The target is a DUF2508 domain-containing protein from Bacillota.

Target sequence: MENALSTYIGKLTGRFSGIKNSIKSEDTGRESQEMLECVQKAMTEWCEAEKFFENVSEPELVDYAIFRIEACKKRYMYLLKKAKDMGIKVDL

Starting nanobody, numbered sequentially along the chain: QVQLQESGGGLVQAGGSLRLSCAVSGIIFSDAYLYWYRQAPGKQRELVAIITPLGSTIYADSAKGRFTISRDNTKNTVYLQMDNLKPEDTAVYYCNAIGNGRRYWGQGTQVTVSS

All the structures here are computational predictions, and each outcome is calculated from the modelled interface rather than measured.

The first candidate changes the binder's Ile98 to Leu in CDR3, and if tested it should come out behind the starting design. Neither version settles into a reliable position on the target, so there are no trustworthy contacts to explain the loss. The starting sequence remains the working design.

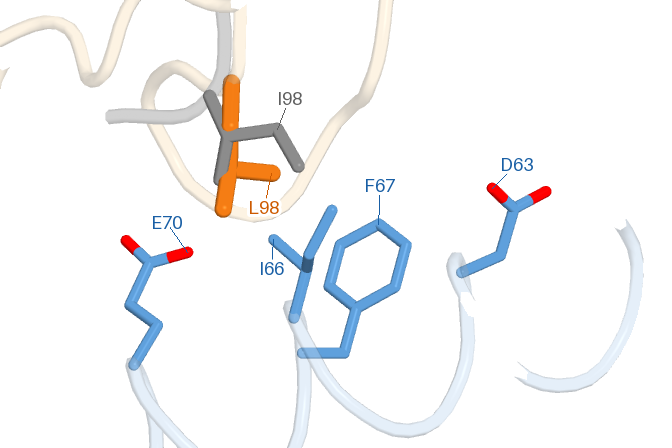
Ile98 to Leu, with the old side chain in gray, the new one in orange, and target residues Asp63, Ile66, Phe67 and Glu70 in blue. These views use one predicted model apiece and draw its polar contacts as dashes; the discussion ignores those that don't recur across predictions.

For the Thr57 to Val variant, in CDR2, the predicted strength of binding stays about the same. Valine keeps threonine's branched shape and drops its hydroxyl, but the docking is still uncertain and the substitution is not carried forward.

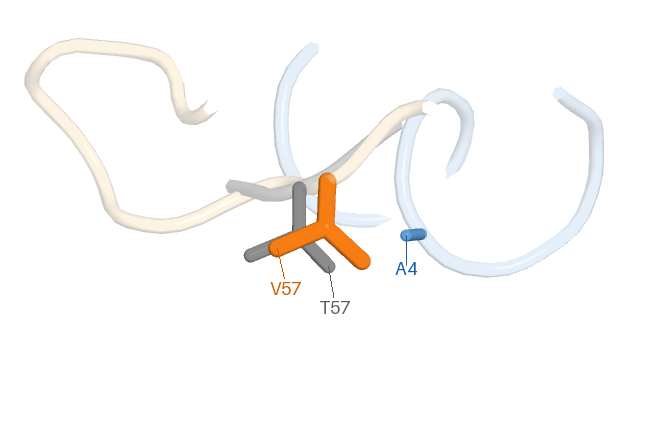
Thr57 to Val, shown with the target's Ala4.

The computed effect of Tyr33 to Phe in CDR1, together with Ser56 to Gly in CDR2, is a reduction in binding. Both positions lose a hydroxyl, and glycine also frees the backbone. Without a dependable model of the complex, we cannot assign the loss to either.

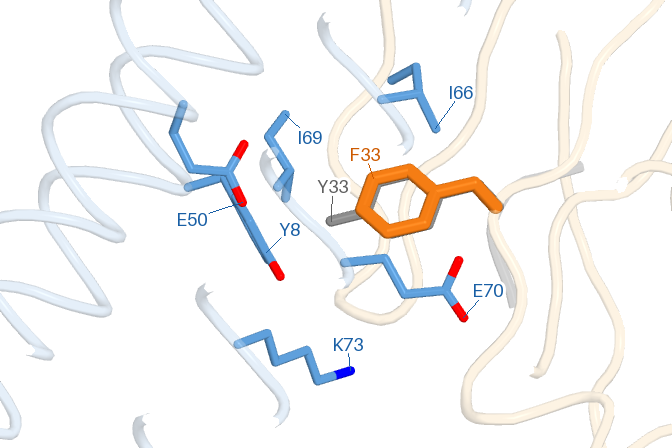
Tyr33 to Phe, with target residues including Ile66, Ile69, Glu70 and Lys73.

Ile98 to Val with Asn100 to Asp, both in CDR3, renders the binder neither more nor less potent in the prediction. One trims a methylene and the other adds a negative charge, yet the placement stays unresolved and the working design is unchanged.

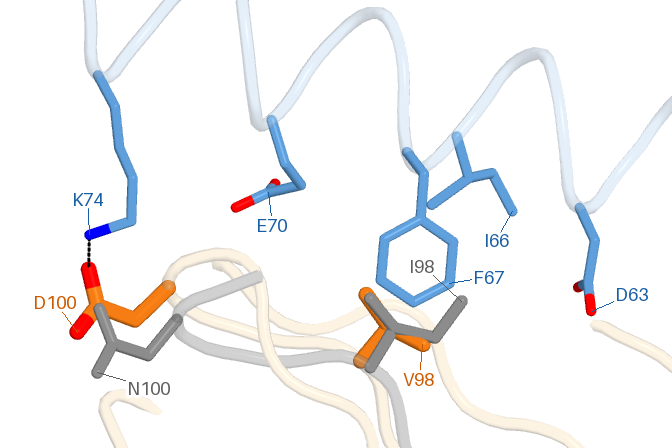
Ile98 to Val and Asn100 to Asp, with the target's Asp63, Ile66, Phe67, Glu70 and Lys74.

Probably, Ile98 to Thr leaves the binder holding the target less tightly. A polar group may be unwelcome here, but leucine also fared worse, so polarity cannot be the whole story. Again there is no credible docking to consult, and Ile98 stays.

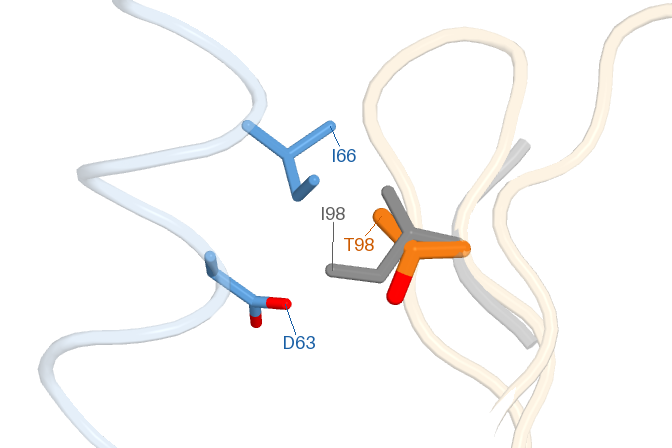
Ile98 to Thr near the target's Asp63 and Ile66, with the old binder overlaid on the new pose.

If Arg103 to Lys in CDR3 is tested, it should come out level with the working design. The positive charge is conserved, and the binder still finds no well-defined seat on the target. Arg103 is retained.

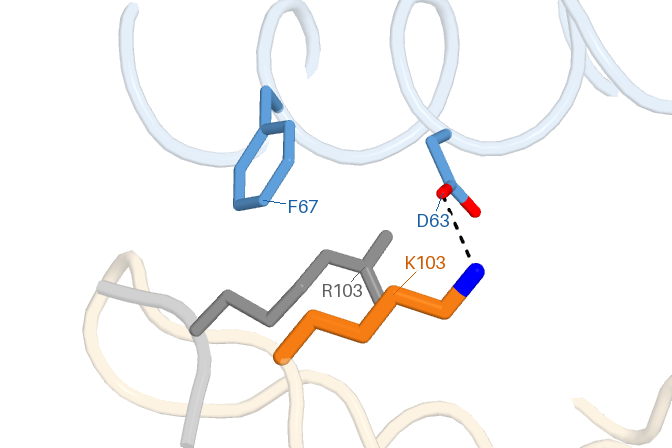
Arg103 to Lys, with the target's Asp63 and Phe67.

For the variant combining Tyr33 to Phe and Tyr35 to Leu in CDR1, the predicted strength of binding grows. We now have a convincing complex. Phe33 lies against a target helix at Ile66, Ile69 and Glu70, while Leu35 just grazes Ile66. The isoleucines offer a greasy surface that suits a plain aromatic ring, and the smaller residue at 35 may let the binder approach it. Phe33 did not rescue the earlier candidate that also carried Gly56, and Leu35 is untested alone, so the credit belongs to the pair. Both enter the working design.

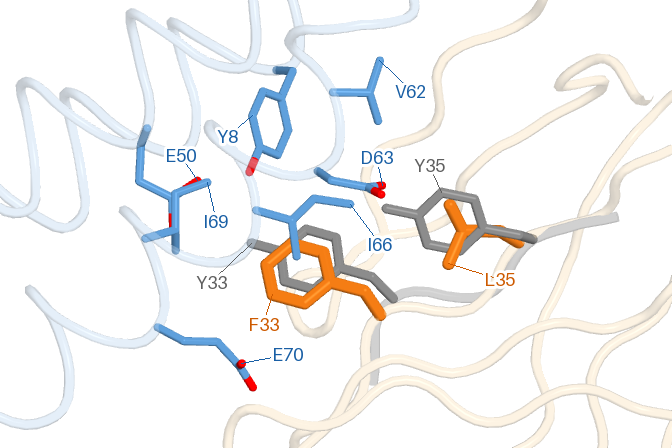
Tyr33 to Phe and Tyr35 to Leu, with target residues including Val62, Ile66, Ile69 and Glu70.

The effect of Ile58 to Tyr in CDR2, judged against the working design, is a large improvement in predicted binding. The isoleucine rested on the target's Phe53; the tyrosine keeps that contact and reaches Val62 as well. Nearby, the binder's Ile50 now meets Ile66 of the target, and its Ser56 meets Phe53. My reading is that the broad ring covers more of this hydrophobic patch and helps the rest of CDR2 bed down. Tyr58 is carried forward.

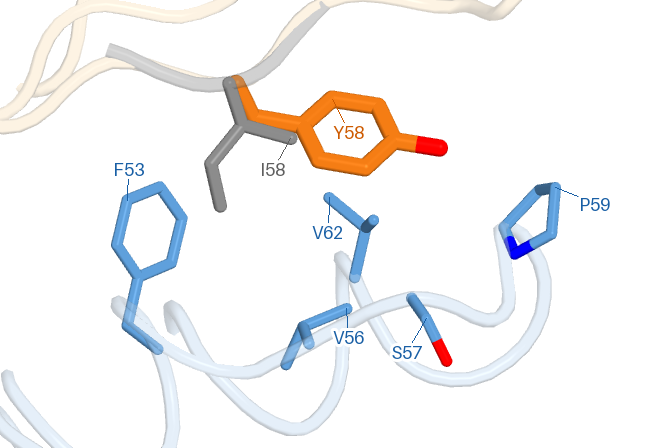
Ile58 to Tyr with the target's Phe53, Val56, Ser57, Pro59 and Val62, the old binder overlaid on the new pose.

Leu54 to Gly in CDR2, with Asn100 to Asp in CDR3, renders the modelled binder far less potent. Leu54 nestled against the target's Leu5, Tyr8 and Glu50, and glycine makes no lasting contact. Asp100 preserves the backbone hydrogen bond to the target's Glu70 and turns the hydrogen bond with Lys74 into a salt bridge. The lost leucine packing looks the likelier culprit, although this pairing cannot prove it. Neither substitution is kept.

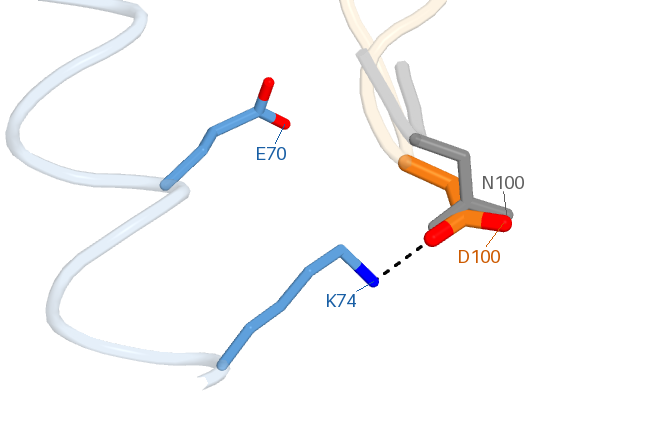
Asn100 to Asp, with the target's Glu70 and Lys74.

Gly99 to Ala in CDR3 probably leaves the binder gripping the target about as tightly as before. Either residue only brushes the target's Glu70, so the added methyl seems to fit without finding anything useful to do. The working design keeps glycine.

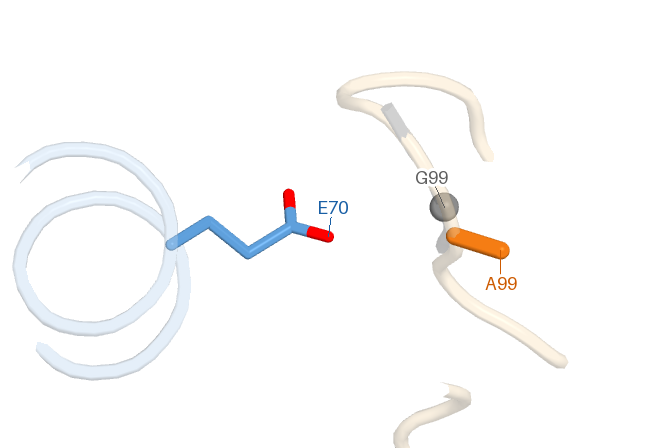
Gly99 to Ala, beside the target's Glu70.

If Leu54 to Asp is tested, it should come out far behind the working design. The packing against the target's Leu5, Tyr8 and Glu50 disappears. Although the binder's Tyr58 picks up Val56, its Phe33 loses Glu70 and its Ser56 loses Phe53. A carboxylate is a poor match for nonpolar side chains and may be repelled by Glu50. Taken with the glycine candidate, this single substitution suggests that the site needs hydrophobic bulk, and Leu54 stays.

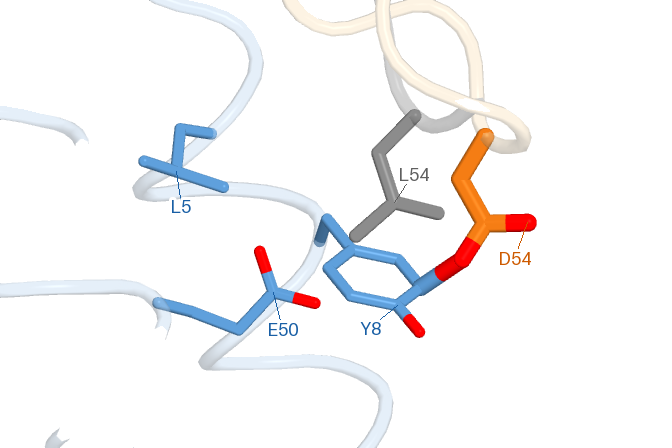
Leu54 to Asp, with the target's Leu5, Tyr8 and Glu50.

For the variant with Ile50 to Arg and Gly55 to Arg, both in CDR2, the computed strength of binding shrinks sharply. The complex is no longer reliably predicted at all. Ile50 sat among the target's Phe53, Val62 and Ile66, an awkward place to bury a long, charged side chain, whereas Gly55 had no persistent partner. That points toward position 50, though arginine at 55 could also disturb the loop. Both are dropped.

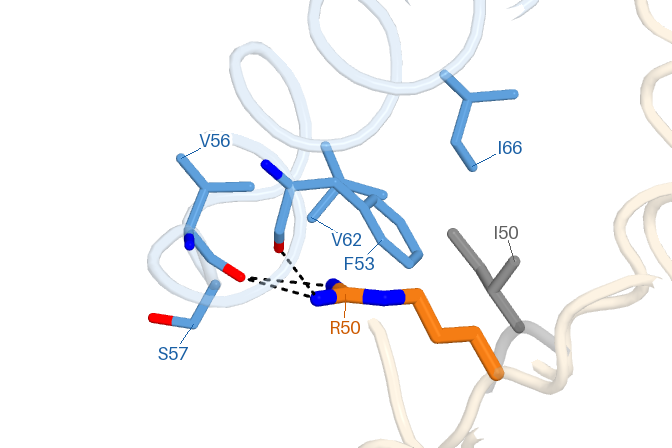
Ile50 to Arg, with target residues including Phe53, Val62 and Ile66.

The modelled effect of Gly101 to Arg in CDR3 is a large reduction in binding. One might expect arginine to pair with the target's Glu70, but it only skims that residue. The backbone hydrogen bond that glycine made to Glu70 is gone, as is the bond from the binder's Asn100 to Lys74. The loop plausibly needs glycine's small size or conformational freedom to present its backbone, so Gly101 remains.

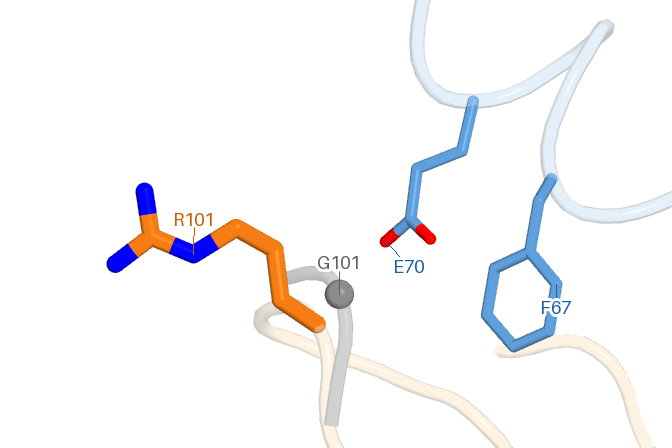
Gly101 to Arg, with the target's Phe67 and Glu70.

Ser56 to Ile in CDR2, with Asn100 to Tyr in CDR3, is predicted to render the binder much less potent. Ile56 keeps serine's contact with the target's Phe53 and adds Leu5. Tyr100 holds the backbone hydrogen bond to Glu70 but gives up the one to Lys74. That lost bond may matter, or the larger side chains may fit poorly; we cannot separate the two substitutions, and neither is kept.

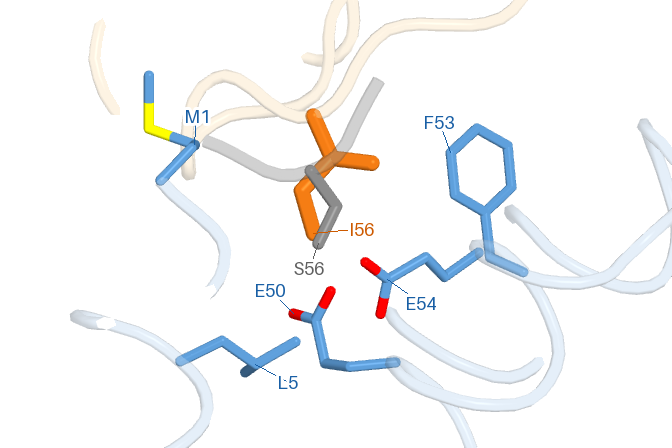
Ser56 to Ile, with target residues including Leu5, Glu50, Phe53 and Glu54.

Probably, Ile50 to Val together with Gly55 to Leu leaves the binder holding the target more tightly. Val50 still touches the target's Phe53 but no longer reaches Val62 or Ile66, and Leu55, like the glycine, has no stable partner. The binder's Tyr58 does gain the target's Val56. Perhaps CDR2 settles a little differently, but the contacts do not really explain the gain or say which substitution supplies it. Both join the working design.

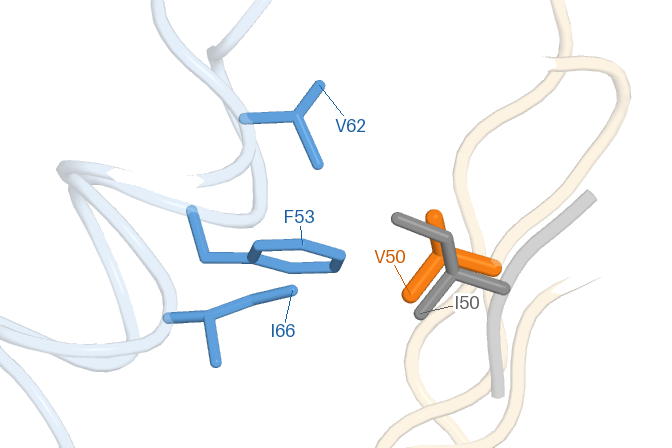
Ile50 to Val, with the target's Phe53, Val62 and Ile66.

If Asp31 to Ser in CDR1 and Thr57 to Asn in CDR2 are tested together, they should come out level with the working design. Serine forfeits the salt bridge to the target's Lys73, while position 57 keeps its glancing contact with Phe53. The bridge appears to contribute little, as is common for ion pairs exposed to water, unless Asn57 compensates for it. The working design stands.

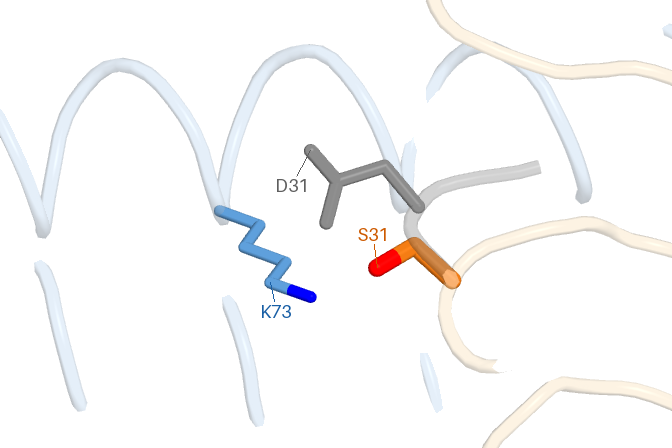
Asp31 to Ser, with the target's Lys73.

For the variant reverting Phe33 to Tyr and Tyr58 to Ile, the predicted strength of binding falls steeply. Tyr33 gains a hydrogen bond to the target's Glu70 but loses Ile69. In the working design, Tyr58 spans the target's loop residues Val56 and Ser57 and the adjoining helix at Pro59 and Val62; isoleucine meets Phe53 but gives up Ser57 and Pro59. Elsewhere, the binder's Leu47 gains Pro59 and its Val50 gains Val62, but the Asp31 salt bridge, the Leu54 contact with Glu50 and the Asn100 backbone bond to Glu70 all disappear. The whole binder seems to shift. Losing Tyr58 probably accounts for much of this, given its earlier effect alone, and neither reversion is kept.

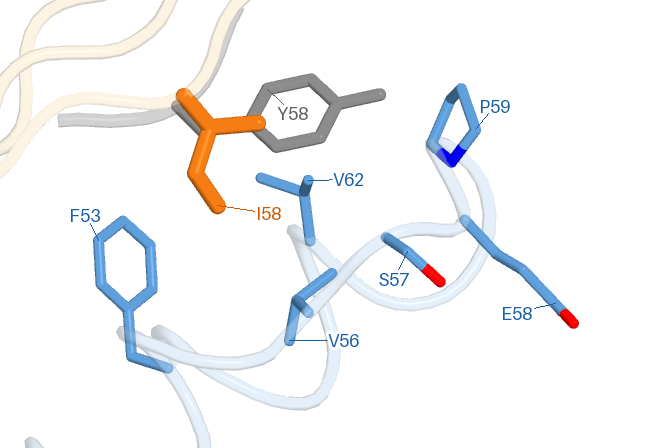
Tyr58 to Ile, with target residues including Phe53, Val56, Ser57, Pro59 and Val62.

The best design overall therefore carries Tyr33 to Phe, Tyr35 to Leu, Ile50 to Val, Gly55 to Leu and Ile58 to Tyr. Its interface is modelled with confidence, and it is predicted to bind far better than the starting nanobody.

Final sequence: QVQLQESGGGLVQAGGSLRLSCAVSGIIFSDAFLLWYRQAPGKQRELVAVITPLLSTYYADSAKGRFTISRDNTKNTVYLQMDNLKPEDTAVYYCNAIGNGRRYWGQGTQVTVSS

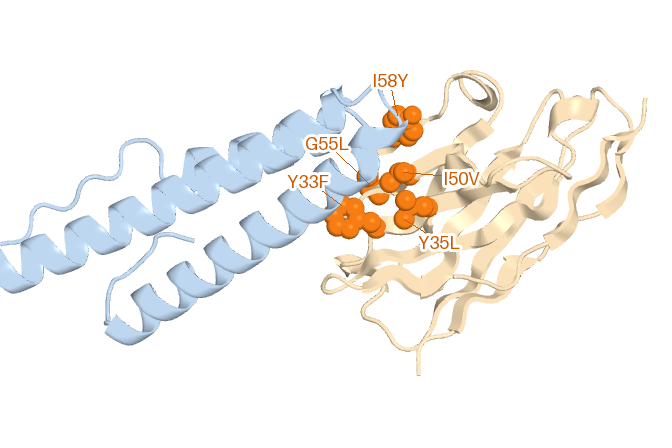
The whole final complex, with the target in pale blue, the binder in pale orange and the side chains that differ from the start as orange spheres.

For this target, the predictions favor broad hydrophobic coverage supported by well-placed polar bonds. The clearest preferences are a tyrosine at binder position 58, over the target's Val56, Ser57, Pro59 and Val62, and a leucine at 54, against Tyr8 and Glu50. Phe33, introduced with Leu35, covers Ile66 and Ile69. A compact nonpolar residue suits position 50, with valine favored in the company of Leu55; it joins the binder's Thr52 and Ser56 around the target's Phe53. Framework Leu47 adds packing against the target's Val62, and CDR3's Ile98 against Ile66 and Phe67.

On the polar side, the models favor keeping Asn100 and Gly101, whose backbones bond to the target's Glu70 while the asparagine also engages Lys74. The binder's Arg103 pairs with Asp63 and its Asp31 with Lys73, though the latter bridge looks dispensable. The predictions argue against removing hydrophobic bulk or adding negative charge at 54, returning to isoleucine at 58, and placing arginine at 101. On the weaker evidence of paired substitutions, they also disfavor arginine at 50 and enlarging 56 and 100 together.